# Mutations at the interface between a minibinder and an L,D-transpeptidase domain

## The starting interface

The starting design, a 63-residue minibinder, set four strands and a loop against an L,D-TPase catalytic domain-containing protein from Pseudomonadota. All structures and binding outcomes here were computed, and none was checked by experiment.

Target sequence: MRWILTGLFLLLVFPLPSRAAQDVWILIDTSEHRLSVMRKDKVLLTFDNVAIGRYGASRSRMRGDNQTPLGSFQISWVKQHDRFYRFYGINYPNREVADLALSEGRISRQVWENIMNAIESTGLSPQDTSLGGYIGIHGIGKGDQAVHSRFNWTNGCVALTNVQIDQLNPWVKLGTRVVIR

Starting design: MRIKLSAKEAIALLKALGLPLKGDLSKFTKADVVLKDGYILVTFSNDDDGDNDGNMKLQYYKI

A model of the two together, with the target as the first chain:
Amino acid sequence: MRWILTGLFLLLVFPLPSRAAQDVWILIDTSEHRLSVMRKDKVLLTFDNVAIGRYGASRSRMRGDNQTPLGSFQISWVKQHDRFYRFYGINYPNREVADLALSEGRISRQVWENIMNAIESTGLSPQDTSLGGYIGIHGIGKGDQAVHSRFNWTNGCVALTNVQIDQLNPWVKLGTRVVIR
Amino acid sequence: MRIKLSAKEAIALLKALGLPLKGDLSKFTKADVVLKDGYILVTFSNDDDGDNDGNMKLQYYKI
């Protein structure tokens, strides 16, 4: 009896990202209160009745002014279990936000250097500067849907209903581009 | 219409309007009052809470 030692090829099957997450980005239109999942210039799906910061949106928001930051960001952290149901954090403040804030005299060069050094060394921006932080896309959790439908109510995050954020979840991963305009 | 009040002033306003207070509001220092389309939203917060949405409490009324 010849024992044929067949070499065991263990194909390491890494889970591929779902087709839903491939090459997509998120567009948030703050004036229309709308979030769209995009592929290139094509709209794949759209959510209406999006709530933003209770004082609107700005390119020059500061900690505590209750404005949603305008700009181009990336998803940098995810909480699938949160007080607001799900939370997708963006990399705010990023380099572009810090550059603008320095050029407008809203932060010192020292604060700007601290932000740049943190991004370079850890890949994460500090969340505790005068620019604020903890900005992302989240649900309403146990919040009142009537409030959500009538008011911008956040401190700067973009809020969806819990149903909407479940529908968004398959499209989102770390590094997903988020444009807030 | 939007008005910034102290938390104590906002509580007094709600009581004067006969509107029920929900939950414990004693820890808050300030409030935002928004009147829109016959509804009132009162947002209670503190001066140094930062940007975390979990640090505020909302009171909602139809008038």

Binder strands 2 to 4 covered a patch formed by target V147, R150, F151 and W153, while strands 1 to 3 met target R54 and Y55. The binder loop around position 53 reached target R83, F84, H138, N155 and C157. Each step mutated the current lead, the best design up to that point.

## The strands facing target F151 and R54

Step 1 introduced K4F/Y39D/I40W. Binder K4 had rested on target Y55, Y39 had hydrogen-bonded to R150 and lain against R150 and F151, and I40 had made no stable contact. With these mutations, predicted binding appeared diminished. F4 stayed on Y55, W40 grazed F151, and D39 formed a salt bridge with R150. Losing the ring at 39 may have cost more than the charge pair returned, although no mutation was isolated.

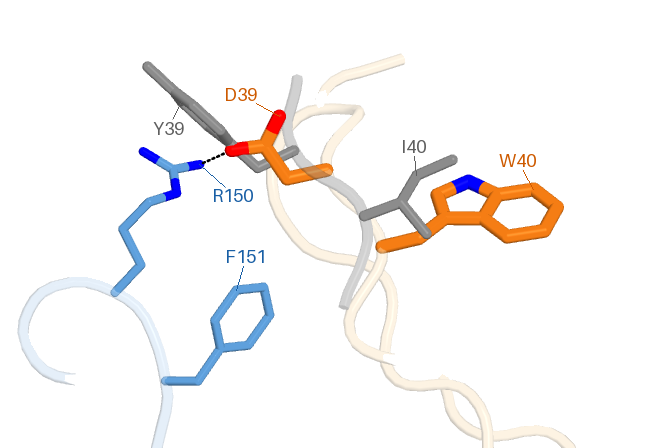
Y39D and I40W near target R150 and F151, with old side chains gray, new ones orange and target residues blue. Each close-up shows one of several predicted models, with close polar atoms joined by dashes; the text counts only contacts that most of the models share.

Step 2 applied L41M to a leucine touching target V147 and F151. The mutation was predicted to make the design bind worse. M41 kept F151 and reached W153 but left V147, suggesting that branched leucine fitted this hydrophobic patch better than flexible methionine.

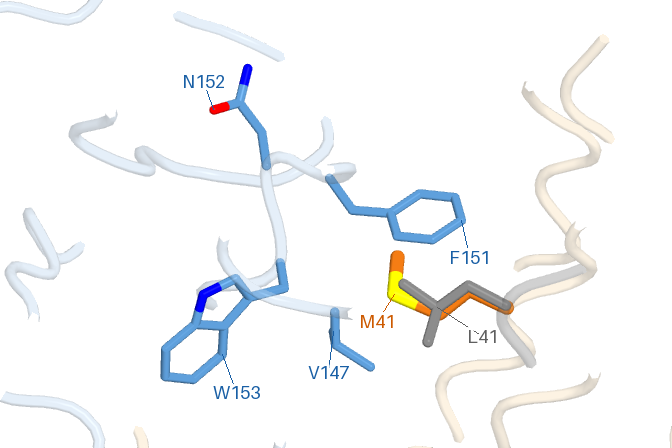
L41M with target V147, F151, N152 and W153.

Step 3 made T43V, where threonine had leaned on target R54. In the model, the variant looked like a better binder and became the current lead. V43 kept that contact, and a methyl in place of the hydroxyl probably suited the aliphatic part of the arginine. Elsewhere, binder D32 shifted its packing from target Y55 to R54, and K4 and D53 gained hydrogen bonds to target N66 and N155, respectively.

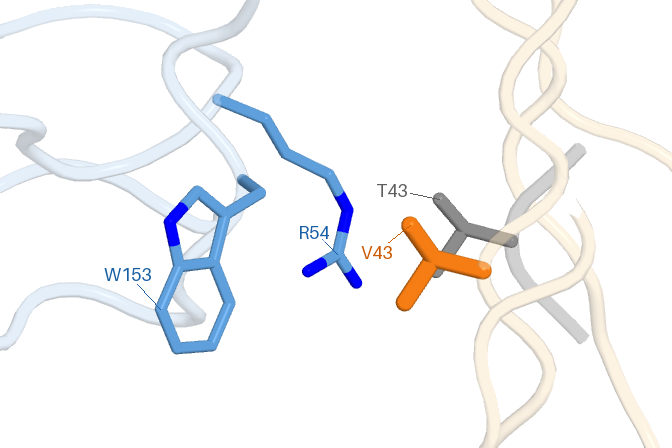
T43V with target R54 and W153.

## The loop edge and the strand face

Step 4 placed G50E in the loop, where glycine had brushed target R63 and N155. Relative to the current lead, it was predicted to disfavor complex formation. E50 only skimmed R63 and formed no salt bridge. The contacts explained little, but the loop may have needed glycine's backbone freedom.

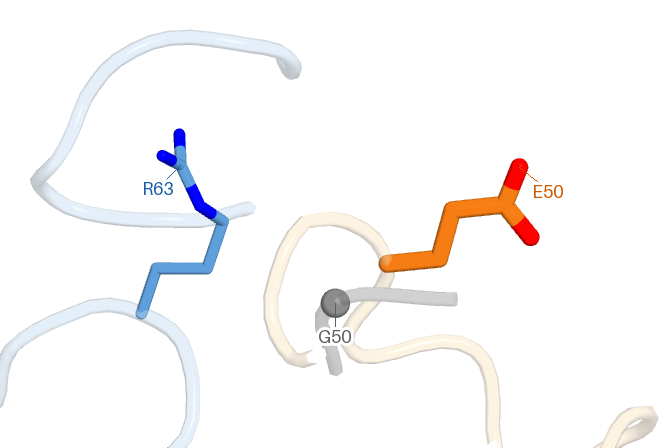
G50E beside target R63.

Step 5 combined R2N/Y39F/L41F. Binder R2 had bonded to the backbone of target R54 and touched Y55, Y39 had engaged R150 and F151, and L41 now touched V147, F151 and W153. Predicted binding appeared greatly diminished. N2 preserved the arginine's contacts, but F39 retained only packing against R150, F41 lost W153, and binder Y60 lost target A146. A bulkier residue at 41 may have unsettled the patch, though the cause was not isolated.

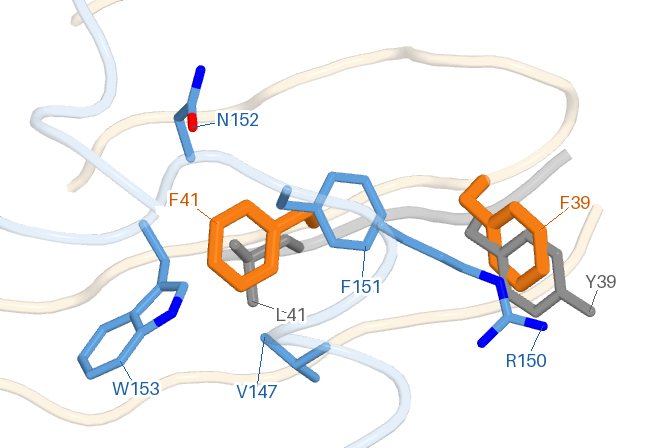
L41F and Y39F with target V147, R150, F151, N152 and W153.

Step 6 introduced V34E/V43D/Y60D. Binder V34 had sat on target F151 and V43 on R54, while Y60 had spanned A146, V147, R150 and F151 and hydrogen-bonded to R150. The set was predicted to make the design bind far worse. E34 remained on F151 and D43 gained a salt bridge with R54, but D60 packed only against V147 and lay near the like-charged target D144. Carboxylates were probably poor replacements on this largely nonpolar surface.

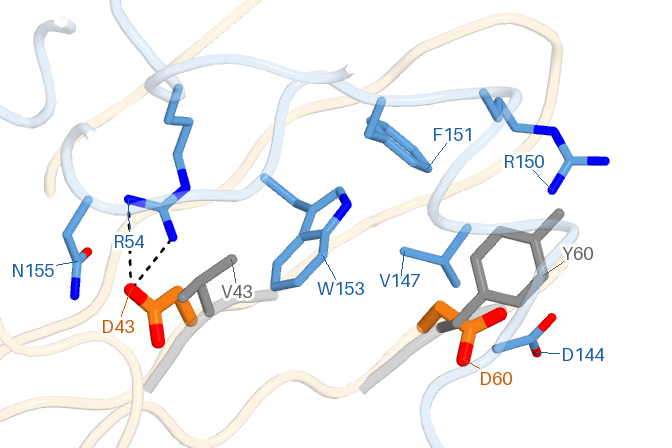
Y60D and V43D with target R54, D144, V147, R150, F151, W153 and N155.

Step 7 tested Y39F alone, removing the hydroxyl of the tyrosine bonded to target R150. The modelled variant looked neither better nor worse than the current lead and was not retained. F39 still lay against R150 and F151, so the ring seemed to matter more than the hydrogen bond. The loss in step 5 therefore probably involved R2N, L41F or the combination.

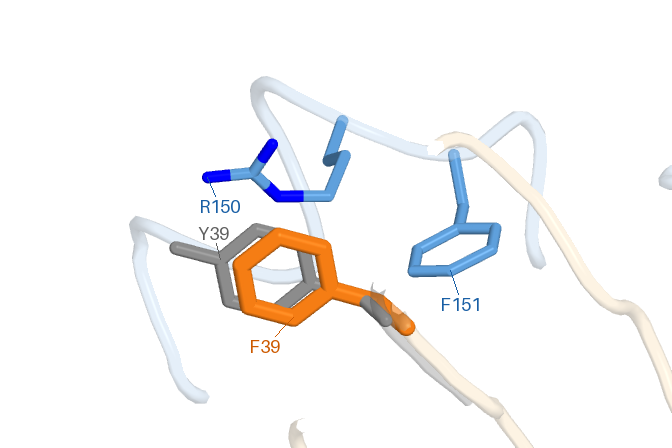
Y39F with target R150 and F151.

Step 8 applied K36Y to a lysine that lay along target F151 and bonded to the R150 backbone. The mutation was predicted to disfavor complex formation. Y36 kept the packing but not the hydrogen bond, which a long, flexible donor was presumably better placed to make.

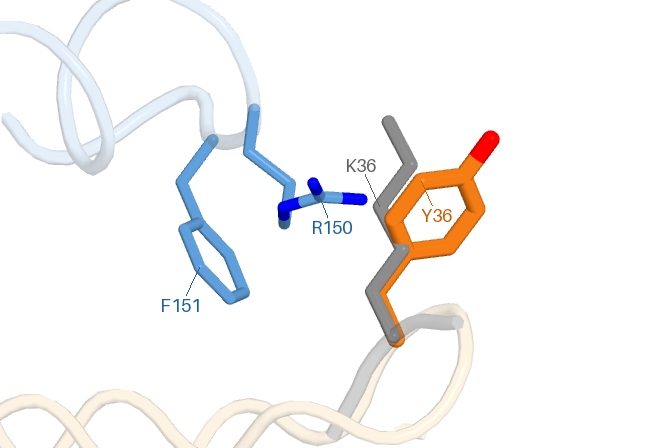
K36Y with target R150 and F151.

## Loop position 51 and strand 2

Step 9 combined K36R/L41M/D51E. Binder K36 and L41 had both touched target F151. D51 had formed a salt bridge with target R61, rested on R63 and bonded to the backbones of G64 and G133. Predicted binding appeared diminished. R36 preserved the lysine's contacts and M41 again left V147, while E51 lost the whole aspartate network and only grazed Y134 and C157. The longer acid may have fitted poorly, but L41M had already been unfavorable alone.

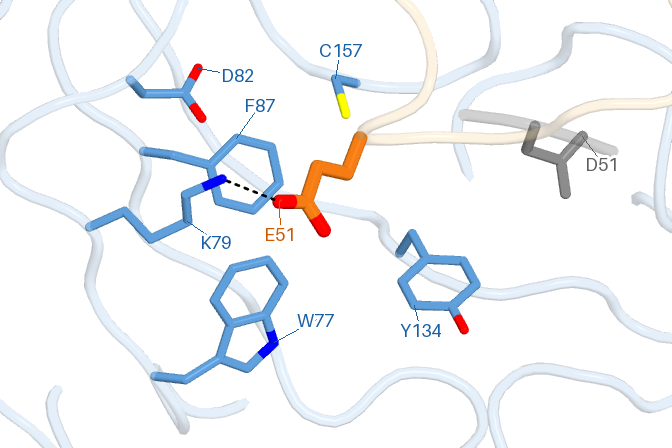
D51E, with the old binder overlaid on the new pose, and target W77, K79, D82, F87, Y134 and C157.

Step 10 made K36E/D51E/M56N. Binder K36 and D51 had held the contacts just described, and M56 had touched target W153 and T154 and bonded through its backbone to R83. These mutations were predicted to make the design bind worse. E36 lost the bond to R150, and N56 exchanged the methionine's contacts for a hydrogen bond to N155. E51 moved onto F84, F87 and Y134, suggesting a rearranged loop, though its share of the loss was unresolved.

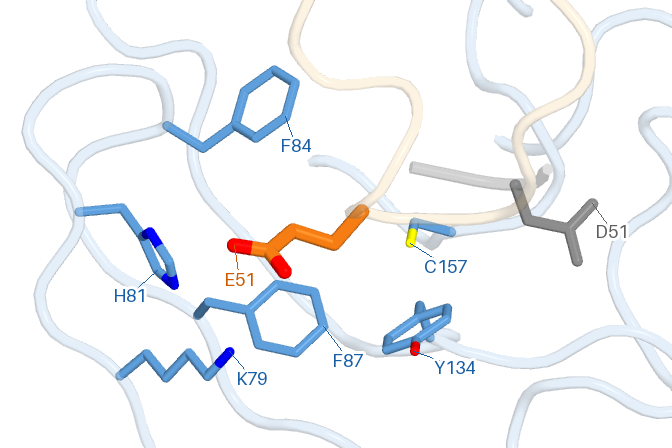
D51E, with the old binder overlaid on the new pose, and target K79, H81, F84, F87, Y134 and C157.

Step 11 introduced D32F/K36R/N52S. Binder D32 had formed a salt bridge with target R54, K36 had engaged R150 and F151, and N52 had touched Y134 and bonded through its backbone to N155. In the prediction, the variant looked like a much worse binder. F32 lay against R54 and Y55 without the charge pair, R36 kept the lysine's contacts, and S52 scarcely reached N155. The lost salt bridge and the loosened loop were both plausible causes.

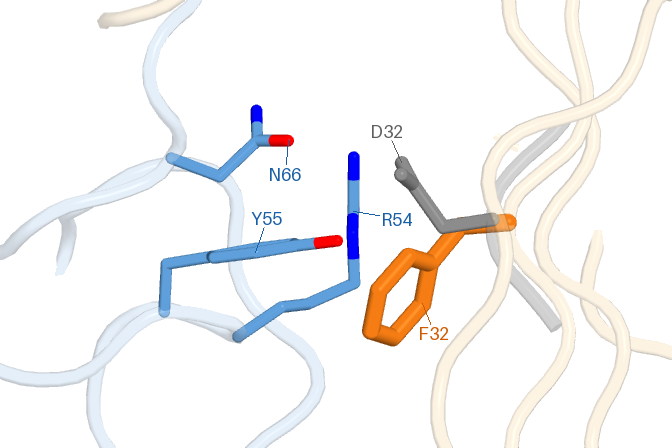
D32F with target R54, Y55 and N66.

Step 12 applied D51W alone to the aspartate held by target R61, R63, G64 and G133. It was predicted to disfavor complex formation. W51 moved onto K79, F87 and Y134, with a backbone hydrogen bond to Y134. Binder D49 took over the R61 salt bridge, but N52 lost target N155 and D53 lost C157. As both glutamate variants had also left the original site, the short aspartate probably helped position the loop.

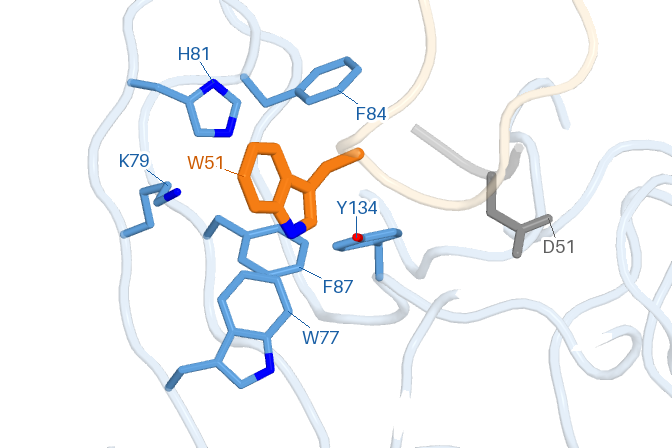
D51W, with the old binder overlaid on the new pose, and target W77, K79, H81, F84, F87 and Y134.

## The strand margins and the loop near target F84

Step 13 made I40M, where isoleucine had only brushed target F151. Predicted binding appeared essentially unaffected, and the current lead was kept. M40 was equally peripheral, which probably explained the tolerance.

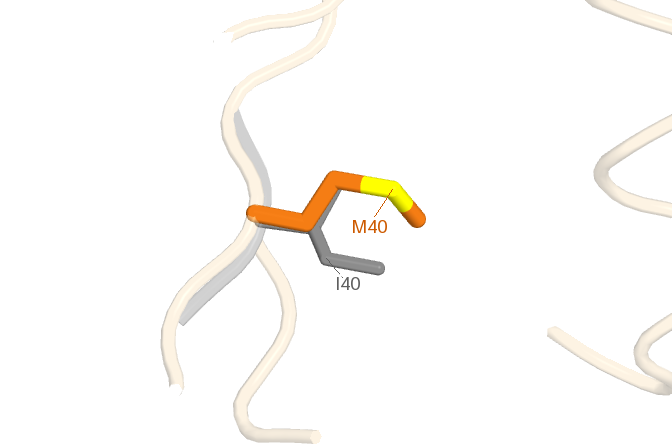
I40M, with no target residue near enough to be drawn.

Step 14 combined R2I/D53P/M56V. Binder R2 had engaged target R54 and Y55, and M56 had contacted R83, W153 and T154. D53 had touched F84, T154 and C157 and hydrogen-bonded to H138 and N155. The set was predicted to make the design bind better, and this variant became the current lead. I2 rested on R54 and Y55, P53 nestled against F84, F87, Y134 and C157, and V56 kept only the backbone bond to R83. Proline may have suited the aromatic pocket and stiffened the loop, and isoleucine removed a positive charge near R54, but the contributions were not separated.

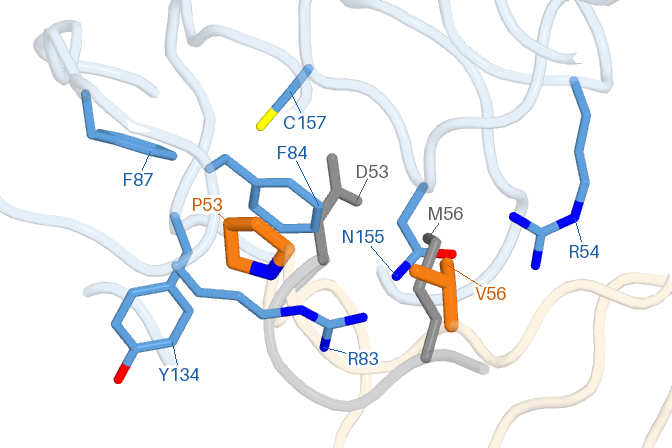
D53P and M56V with target R54, R83, F84, F87, Y134, N155 and C157.

Step 15 introduced Y39N/N52S/V56I. Binder Y39 had engaged target R150 and F151, while the N52 and V56 backbones had bonded to N155 and R83, respectively. The modelled variant looked like a worse binder than the current lead. Both backbone bonds survived and I56 added contacts with F84 and W153, but N39 lost R150, and binder P53 and N55 lost target Y134 and N155, respectively. The missing ring at 39 or a shifted loop may have been responsible.

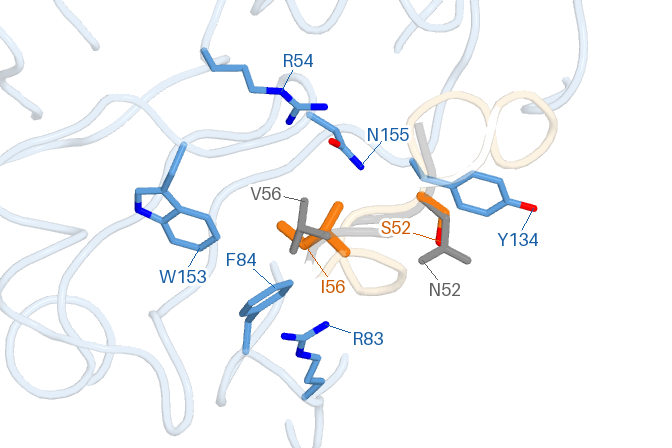
V56I and N52S with target R54, R83, F84, Y134, W153 and N155.

## The resulting interface

The best design overall came from step 14 and carried R2I/T43V/D53P/M56V. It was predicted to bind far better than the starting design, with a confidently modelled interface.

Final design: MIIKLSAKEAIALLKALGLPLKGDLSKFTKADVVLKDGYILVVFSNDDDGDNPGNVKLQYYKI

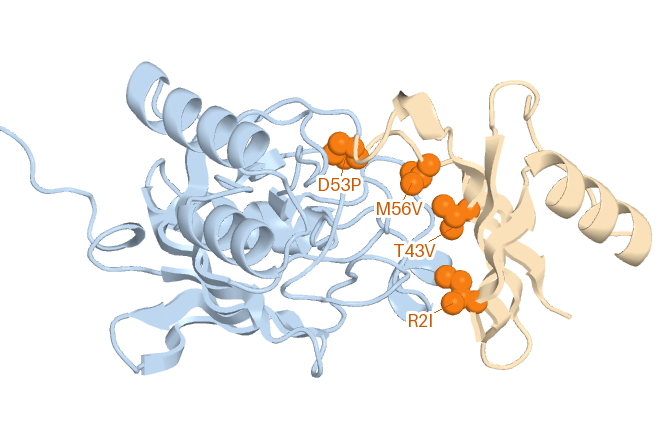
The final complex, with the target pale blue, the binder pale orange and side chains that differ from the start as orange spheres.

The predictions favored covering target V147, R150, F151 and W153 with binder V34, L41, L58 and Y60, together with an aromatic ring at 39 and a long donor such as lysine at 36. Around target R54 and Y55, they favored valine at 43 alongside the acidic D32 and the nonpolar I2. In the loop, they favored glycine at 50, aspartate at 51 for target R61 and the nearby backbone, and proline at 53 against target F84, F87, Y134 and C157, with backbone bonds to R83 and N155. Support for I2, P53 and V56 came only as a group.

Methionine at 41, tyrosine at 36, glutamate at 50 and tryptophan at 51 were each disfavored alone. Combinations that put acids on the nonpolar strand face, removed the ring at 39 or replaced D32 also lowered predicted binding, even when they added a salt bridge or aromatic packing.